# Redesigning an antibody Fv against a DsrE family protein

The target, a DsrE family protein from Pygmaiobacter massiliensis: MIKAVFHIDDAERWQMVFKNVENLLAYYADKSELAQIEIVSNGNAVVPLAQKDVAFSAAVETLTQKDVLVCACANALRGWEISAKDLLPNVNIVPAGVVELVEKQRDGYAYIKP

The starting Fv: VH: QVQLVQSGAEVKKPGASVKVSCKASGYTFSFFAISWVRQAPGQGLEWMGVIRGNGETTYAQKLQGRVTMTTDTSTSTAYMELRSLRSDDTAVYYCARVKHHQLDVWGQGTTVTVSS VL: DIQMTQSPSSLSASVGDRVTITCRASEDVSGYLSWYQQKPGKAPKLLIYAADFLDTGVPSRFSGSGSGTDFTLTISSLQPEDFATYYCQQDYPGSTFGQGTKLEIK

The two are predicted to dock like this:
Amino acid sequence: MIKAVFHIDDAERWQMVFKNVENLLAYYADKSELAQIEIVSNGNAVVPLAQKDVAFSAAVETLTQKDVLVCACANALRGWEISAKDLLPNVNIVPAGVVELVEKQRDGYAYIKP
Amino acid sequence: QVQLVQSGAEVKKPGASVKVSCKASGYTFSFFAISWVRQAPGQGLEWMGVIRGNGETTYAQKLQGRVTMTTDTSTSTAYMELRSLRSDDTAVYYCARVKHHQLDVWGQGTTVTVSS
Amino acid sequence: DIQMTQSPSSLSASVGDRVTITCRASEDVSGYLSWYQQKPGKAPKLLIYAADFLDTGVPSRFSGSGSGTDFTLTISSLQPEDFATYYCQQDYPGSTFGQGTKLEIK
Repeated sequence: MIKAVFHIDDAERWQMVFKNVENLLAYYADKSELAQIEIVSNGNAVVPLAQKDVAFSAAVETLTQKDVLVCACANALRGWEISAKDLLPNVNIVPAGVVELVEKQRDGYAYIKP
Repeated sequence: QVQLVQSGAEVKKPGASVKVSCKASGYTFSFFAISWVRQAPGQGLEWMGVIRGNGETTYAQKLQGRVTMTTDTSTSTAYMELRSLRSDDTAVYYCARVKHHQLDVWGQGTTVTVSS
Repeated sequence: DIQMTQSPSSLSASVGDRVTITCRASEDVSGYLSWYQQKPGKAPKLLIYAADFLDTGVPSRFSGSGSGTDFTLTISSLQPEDFATYYCQQDYPGSTFGQGTKLEIK
């Protein structure tokens, strides 16, 4: 099983993150190897998770249906005044994004910041 | 649907050991840690420790040396063993899934009675 | 060890009342604070995580607030099914629960 944590802190980087996650999933699916992938967003990257854009929402849903964990930093959400009800379905809230990133790396996740 | 199903009630004598199982279903077992929490009759919740998906454990200081937490990934099952039982270990023992520092799904509980 | 102190230890209230339960940590827990509801004979149920985010399916009459060391669970209009024991939990360095607050009907 491989483990990867993606860090996004700039909303403009979401498309690259989506592309890289899909490429990683395809590579290990071809090898019949389980992949645990988590995306941790902080800074202004949490904003699109609450905007309900149709294409963005569909991209996130596709990843969560593939068992990708999509996470938003609670401190960032508070700073943008985003409540849990504003978020897309199946988005997880972590208390602090930077702590989540450190803990996943300690737990053997490769760190990727596209 | 995420579920944690625990083994049945146990009656033990002081000095014995108990091993409680917690079978997980509805998610990829190795992705999340399992925490164990106990509750003595009429008392509050007491955190016992956690076992992470990579097998690493952290135990409550009070229980260091007496508790062992393990997992069997092939059966999606977590185990908690408590040794050198005393009467004050009489409690309901819960397993719970740890998702991002919260205990989001709990087992039904296993009653362990320690009596002389 | 971080100590978690809940207040009050028990509380009697009527249906429709606004209820406030507090939880104080001996050290800053940086928002790693959850609230659980437990009914007799049942496992605890997660209500609130990350201090102020409601778990899926939790009624909107529940709310959490606070930061640092001082945290509050509020029930804005008490319902018959809300009579239970409530626990806070920190999970920042190691984990500890508050001693519980028993909410009874009066």

HC and LC mark residues of the antibody's heavy and light chains, numbered sequentially along each chain rather than by an antibody scheme. Every structure and outcome here is computed, and none is measured.

The site spans helices, strands and loops. At the start, CDR-H1 lies against target Met1, Leu34, Gln36 and Leu69, while CDR-H3 reaches target Asn92, Val94, Glu100 and Glu103. CDR-L1 covers target Pro95 and Val99, and CDR-L2 meets target Ala74, Leu77, Arg78, Ala84 and Ile93. Each round modifies the best design so far, called the reference, and is judged against it.

## Round 1: LC Asp52 to Phe

LC Asp52, in CDR-L2, forms a salt bridge with target Arg78. Replacing it with Phe is predicted to diminish binding greatly, and the starting design remains the reference. The variant cannot be placed reliably on the target, so its contacts are unknown. Phe has no charge to offer the arginine, which makes the missing salt bridge the likely cause.

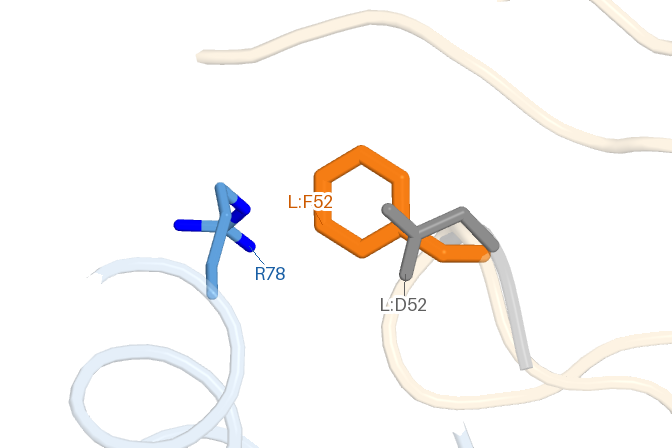
LC Asp52 to Phe beside target Arg78, with the old side chain in gray, the new one in orange and the target in blue. Only one of the repeated predictions is pictured each time, with dashes for its possible hydrogen bonds; a bond that most other predictions lack is treated as absent in the text.

## Round 2: HC Phe31 to Trp and LC Pro93 to Ser

HC Phe31, in CDR-H1, rests against target Met1, Leu34 and Gln36, whereas LC Pro93, in CDR-L3, has no lasting contact. Together, the replacements are computed to be unfavorable, and neither is kept.

HC Trp31 hydrogen-bonds to target Gln36 and lies against it, Asp67 and Leu69. LC Ser93 stays off the target. The indole may be too bulky, or losing the proline may loosen CDR-L3, but the two effects cannot be separated.

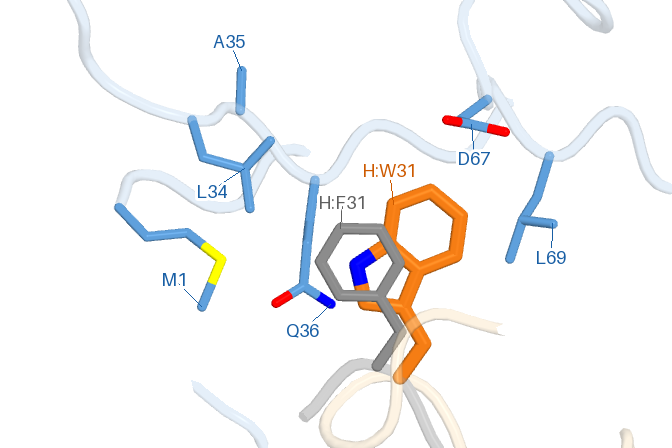
HC Phe31 to Trp, with target Met1, Leu34, Gln36, Asp67 and Leu69.

## Round 3: LC Tyr49 to Asn and LC Phe53 to Asp

The framework residue LC Tyr49 touches target Ile93. LC Phe53, in CDR-L2, sits among target Ala74, Leu77, Arg78, Ala84 and Ile93. With both rings exchanged for small polar groups, predicted affinity decreases sharply, and the pair is dropped.

No dependable binding geometry emerges. The patch is mostly nonpolar, so stripping its aromatic cover and bringing in a carboxylate is probably costly, although the share of each replacement is unknown.

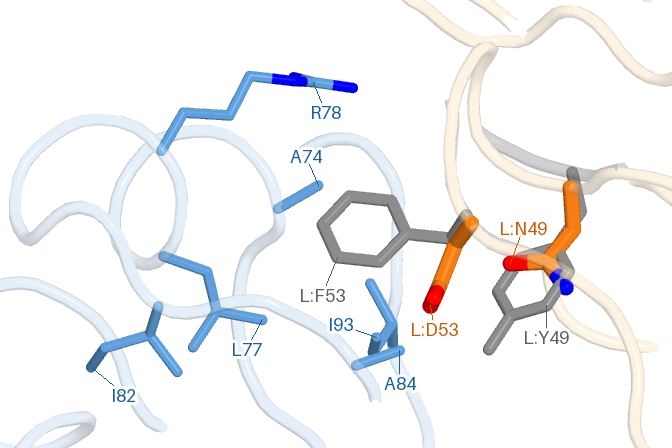
LC Tyr49 to Asn and LC Phe53 to Asp, overlaid on the reference pose near target Ala74, Leu77, Arg78, Ala84 and Ile93.

## Round 4: LC Phe53 to Trp

Here LC Phe53 alone changes, putting a larger ring against the same patch around target Leu77 and Ile93. The replacement is computed to be unfavorable, so Phe stays. The modelled arrangement is too uncertain for contacts to be assigned. A reasonable guess is that the space fits a phenyl ring but cannot comfortably take an indole.

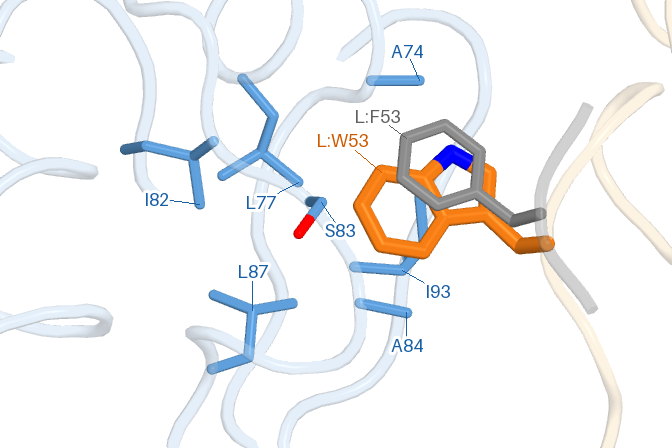
LC Phe53 to Trp, with target Ala74, Leu77, Ala84 and Ile93.

## Round 5: HC Gly53 to Pro

HC Gly53, in CDR-H2, makes no consistent contact with the target. Pro at this position is predicted to boost binding, and the variant becomes the reference.

The new ring only grazes target Asp107. Over in CDR-H1, however, HC Ser30 gains hydrogen bonding to target Gln36, including through its backbone, and HC Phe31 now meets target Leu69. Because proline restricts the backbone where glycine leaves it free, the benefit may come from a better-held loop that helps seat its neighbor.

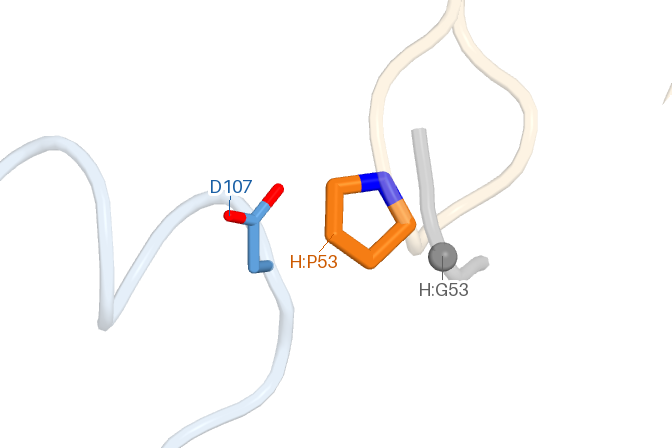
HC Gly53 to Pro, with target Asp107.

## Round 6: HC Pro53 to Leu

HC Pro53, just brushing target Asp107, now gives way to Leu. Predicted affinity decreases, and Pro is retained.

Leu presses more fully against target Asp107, and HC Phe31 picks up target Asp67. Meanwhile HC Arg52 loses its hydrogen bond to the backbone of target Glu103, and HC Asn54 no longer lies against target Asp107. This suggests that the position matters more for loop shape than for direct contact.

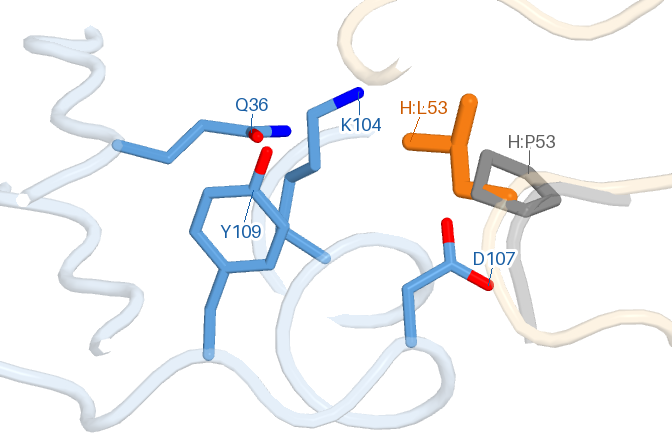
HC Pro53 to Leu, with target Gln36, Lys104, Asp107 and Tyr109.

## Round 7: LC Tyr32 to Phe

LC Tyr32, in CDR-L1, lies over target Pro95 and Val99. Removing its hydroxyl is computed to be favorable, and Phe is carried forward.

The ring keeps both partners and adds target Ala96. These residues are nonpolar, and the tyrosine had no hydrogen bond to the target. Phe probably settles in without the cost of taking an unpaired hydroxyl out of water.

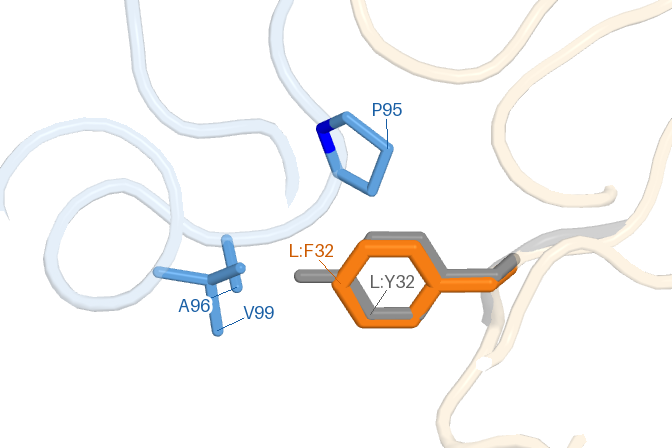
LC Tyr32 to Phe, with target Pro95, Ala96 and Val99.

## Round 8: HC Arg52 to Gly

HC Arg52, in CDR-H2, forms a salt bridge with target Asp107 and a hydrogen bond to the backbone of target Glu103, but also sits near the like charge of target Arg106. Deleting the side chain leaves predicted affinity about the same, and the reference keeps Arg.

Gly does not reach the target, and HC Glu56 loses its salt bridge to target Arg106. HC Asn54 trades its earlier contacts for hydrogen bonds to target Lys3 and the backbone of target Asp107. These new bonds and the relief of charge repulsion may offset the losses.

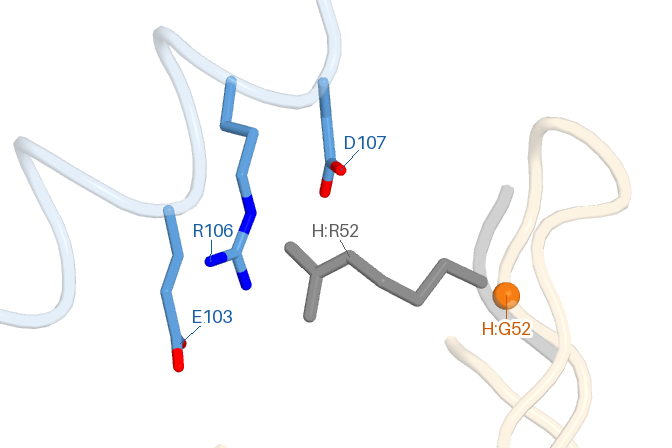
HC Arg52 to Gly, with target Glu103, Arg106 and Asp107.

## Round 9: HC Phe31 to Asp

In the current reference, HC Phe31 leans on target Gln36 and Leu69. Asp is predicted to diminish binding and is not adopted.

It touches and hydrogen-bonds to target Gln36 but gives up Leu69. HC Thr28 also loses its hydrogen bond to target Asp67, although HC Arg52 gains contact with target Arg106. A short acid is probably a poor match for a surface bearing both a leucine and another acid.

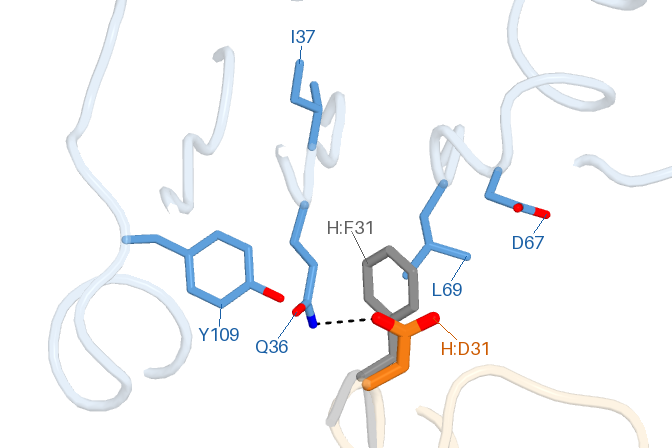
HC Phe31 to Asp, with target Gln36, Asp67 and Leu69.

## Round 10: HC Ser30 to Arg and HC Phe32 to Trp

Within CDR-H1, HC Ser30 hydrogen-bonds to target Gln36 and HC Phe32 touches target Leu69. When both are enlarged, predicted affinity decreases, so the reference stands.

HC Arg30 lies against target Met1 and abandons the bonds to Gln36, while HC Trp32 still meets target Leu69. HC Thr28 loses its bond to target Asp67, and HC Arg52 its links to target Glu103 and Asp107. The added bulk may displace both loops, though this round cannot assign that to either replacement.

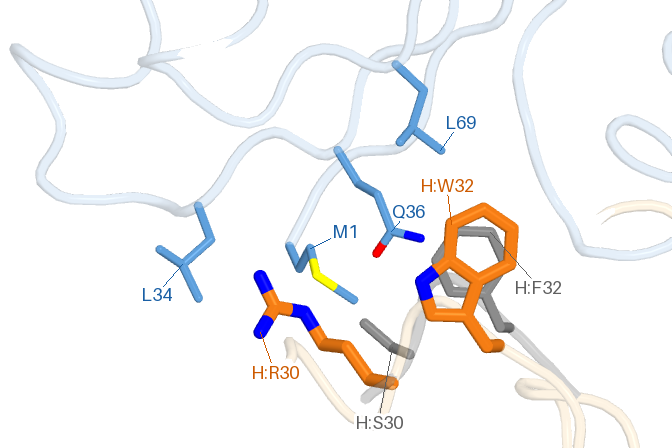
HC Ser30 to Arg and HC Phe32 to Trp, with target Met1, Leu34, Gln36 and Leu69.

## Round 11: HC Phe31 to Gln and LC Gly31 to Asn

HC Phe31 contacts target Gln36 and Leu69, while LC Gly31, in CDR-L1, only skims target Pro95. The two replacements together are predicted to boost binding, and both enter the reference.

HC Gln31 preserves the packing against target Gln36 and Leu69 and adds a hydrogen bond to target Asp67. LC Asn31 rests on target Pro95 and hydrogen-bonds to its backbone and to target Asn75. Each amide appears to find polar partners without sacrificing packing, but either or both could account for the gain.

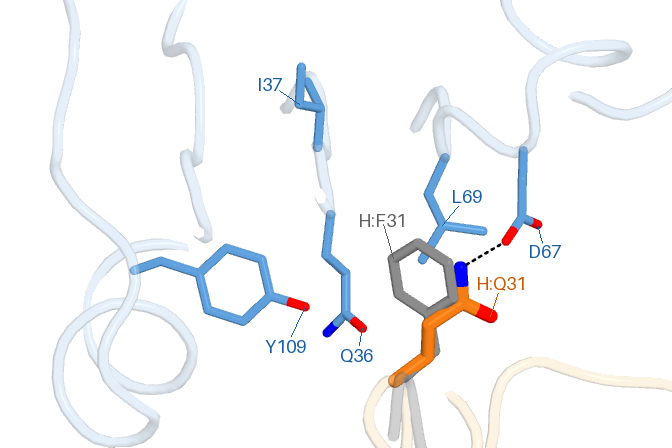
HC Phe31 to Gln, with target Gln36, Asp67 and Leu69.

## Round 12: HC Ser30 to Thr

HC Ser30, the hydrogen-bonding partner of target Gln36, acquires a methyl group. The replacement is computed to be roughly neutral, and Ser remains. Thr maintains the same bonds and also touches target Met1. The extra nonpolar contact seems to be worth little.

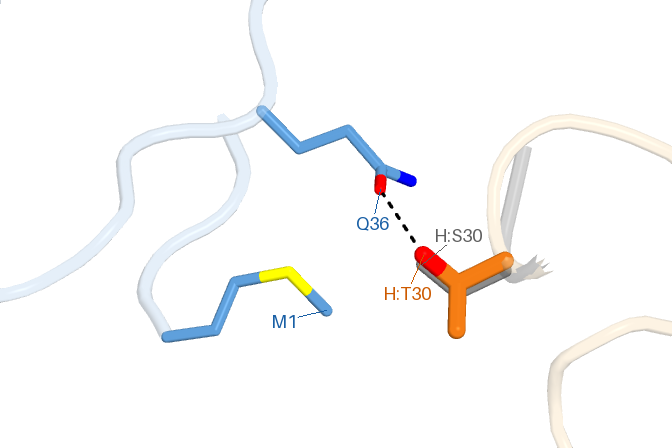
HC Ser30 to Thr, with target Met1 and Gln36.

## Round 13: LC Gly94 to Leu

LC Gly94, in CDR-L3, has no regular partner on the target. Predicted affinity hardly moves with Leu, which is not taken forward. The larger side chain finds no partner either, presumably because it lies outside the interface. HC His101 loses contact with target Pro95, at no evident cost.

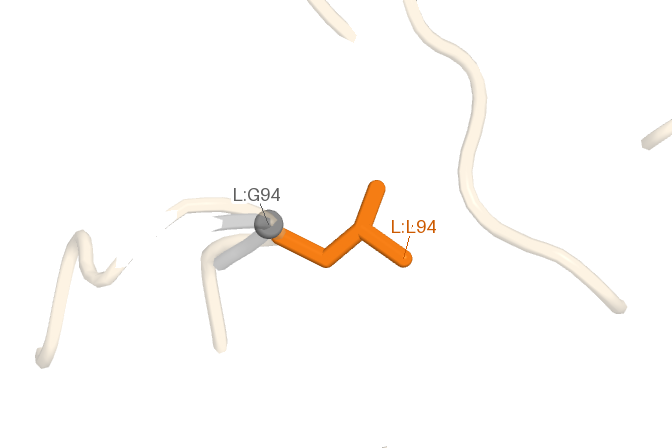
LC Gly94 to Leu, with no target residue near enough to be shown.

## Round 14: LC Asp55 to Gln

LC Asp55 belongs to CDR-L2 but does not steadily engage the target. Exchanging its charge for an amide is predicted to leave binding much as it was, and Asp is kept. Gln is likewise unengaged. Unlike LC Asp52 in the same loop, this acid has no salt bridge with the target to lose, which probably explains the tolerance.

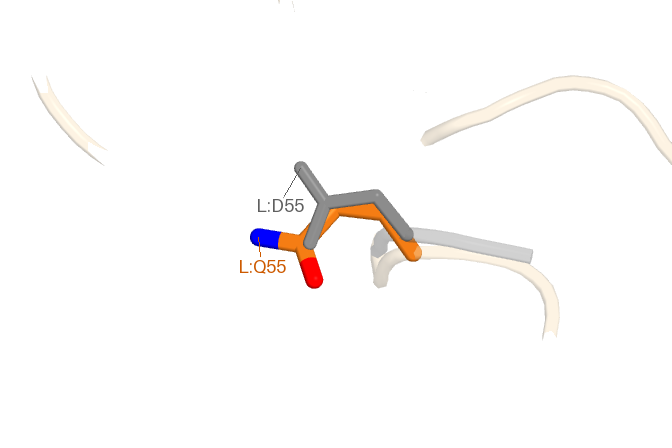
LC Asp55 to Gln, with no target residue within drawing range.

## Round 15: HC Thr58 to Arg

HC Thr58, in CDR-H2, makes no persistent target contact. Arg is computed to be neither favorable nor unfavorable, so the reference is unchanged. Despite its length, it forms no stable interaction with the target, and a charge without a partner apparently adds little.

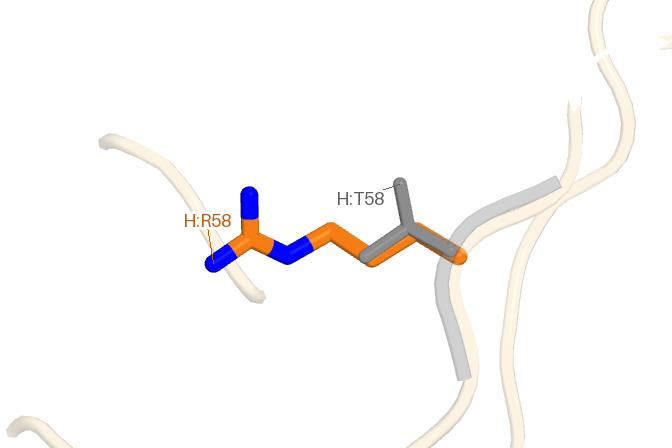
HC Thr58 to Arg, with no target residue close enough to appear.

## Round 16: LC Tyr49 to Trp

LC Tyr49 reaches from the framework to target Ile93. With Trp in its place, predicted affinity decreases, and Tyr is retained. The indole touches the same residue, so the contacts do not explain the result. Crowding beside LC Phe53, which shares that partner, is one possibility.

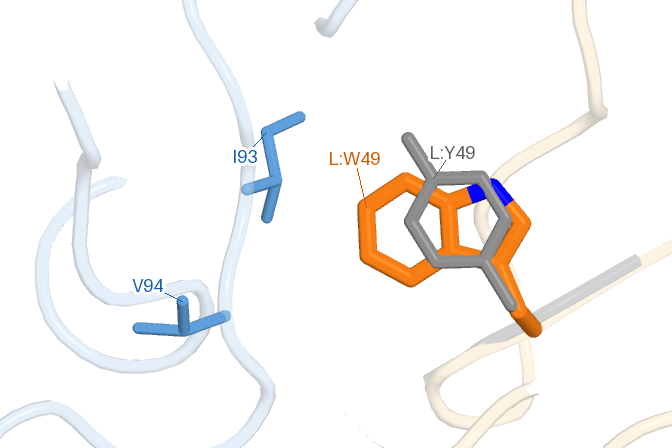
LC Tyr49 to Trp, with target Ile93 and Val94.

## Round 17: HC Pro53 to His and LC Asn31 to Tyr

In this reference HC Pro53 sits against target Asp107, and LC Asn31 hydrogen-bonds to target Asn75 and the backbone of target Pro95. The combination is predicted to diminish binding and is set aside.

HC His53 makes only glancing contact with target Lys3, and LC Tyr31 lies against target Arg78 without the amide's hydrogen bonds. HC Asn54 slips off target Asp107, while HC Glu56 moves against target Arg106 and near the like charge of Asp107. A rearranged CDR-H2 and the lost light-chain bonds could each contribute.

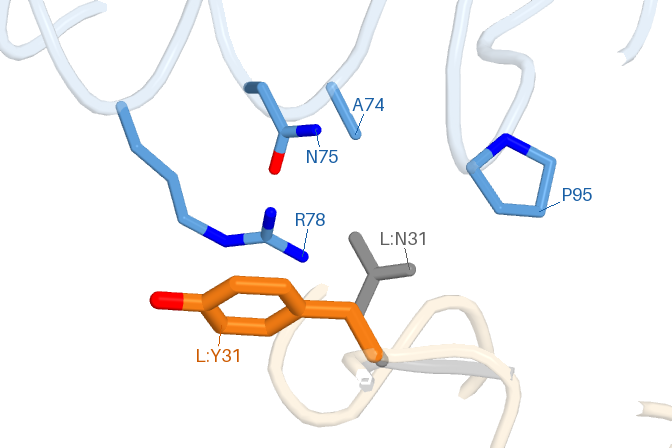
LC Asn31 to Tyr, with target Ala74, Asn75, Arg78 and Pro95.

## Round 18: HC Phe32 to Trp

HC Phe32, which touches target Leu69, now becomes Trp without an accompanying replacement. This is computed to be unfavorable, and Phe stays.

Trp still meets target Leu69, but HC Thr28 and HC Ser30 lose their hydrogen bonds to target Asp67 and Gln36, respectively. The larger ring probably nudges CDR-H1 out of position, and it may have done the same in round 10.

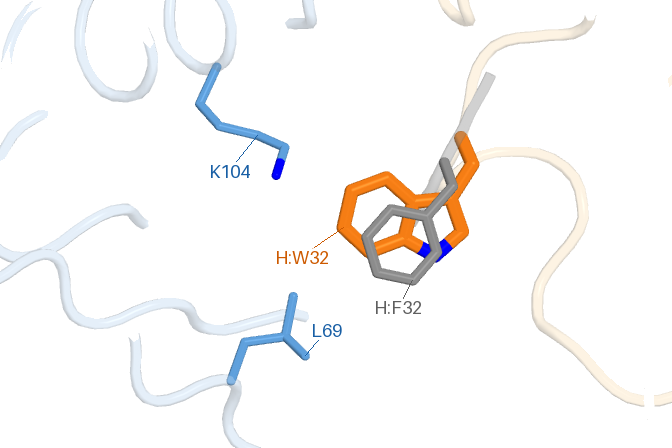
HC Phe32 to Trp, with target Leu69 and Lys104.

## The resulting design

The best design is the reference established in round 11. It carries HC Phe31 to Gln, HC Gly53 to Pro, LC Gly31 to Asn and LC Tyr32 to Phe. Its predicted affinity is far higher than that of the start, and its interface is modelled with confidence.

Its sequence: VH: QVQLVQSGAEVKKPGASVKVSCKASGYTFSQFAISWVRQAPGQGLEWMGVIRPNGETTYAQKLQGRVTMTTDTSTSTAYMELRSLRSDDTAVYYCARVKHHQLDVWGQGTTVTVSS VL: DIQMTQSPSSLSASVGDRVTITCRASEDVSNFLSWYQQKPGKAPKLLIYAADFLDTGVPSRFSGSGSGTDFTLTISSLQPEDFATYYCQQDYPGSTFGQGTKLEIK

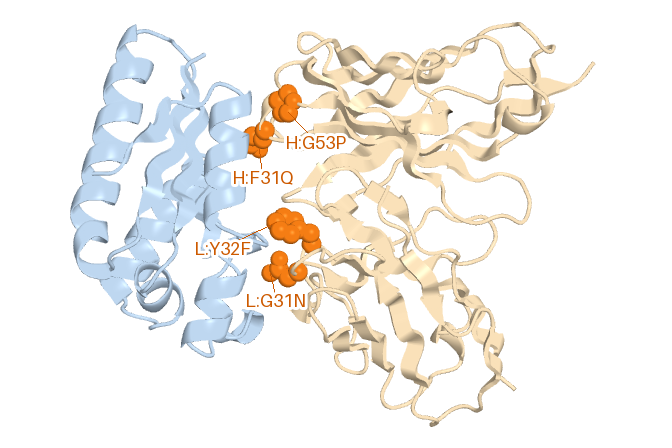
The whole final complex, with the target in pale blue, the Fv in pale orange and the side chains that differ from the start as orange spheres.

## What this target wants from a binder

On the light chain, the predictions favor an acid at LC 52 facing target Arg78, and single aromatic rings over the nonpolar surface. That means Phe at LC 53 in the patch around target Leu77, Tyr at LC 49 on target Ile93, and Phe rather than Tyr at LC 32 over target Pro95, Ala96 and Val99.

On the heavy chain, they favor Pro at HC 53, probably for loop shape, Ser or Thr at HC 30 for target Gln36, and Phe at HC 32 on target Leu69. The neutral amides HC Gln31 and LC Asn31 are favored as a pair, reaching target Asp67 and Asn75, respectively. HC Lys99, His100 and His101 hydrogen-bond to target Asn92, Glu100 and Glu103, but they are never varied, so their preferences remain open.

The predictions argue against Trp at HC 32, LC 49 or LC 53, against Asp at HC 31 or Leu at HC 53, and most strongly against Phe at LC 52 or small polar residues at LC 49 and LC 53 together. The replacements tried alone away from the interface bring no predicted gain. Overall, the models prefer rings sized to their patch and polar groups placed where a partner awaits them.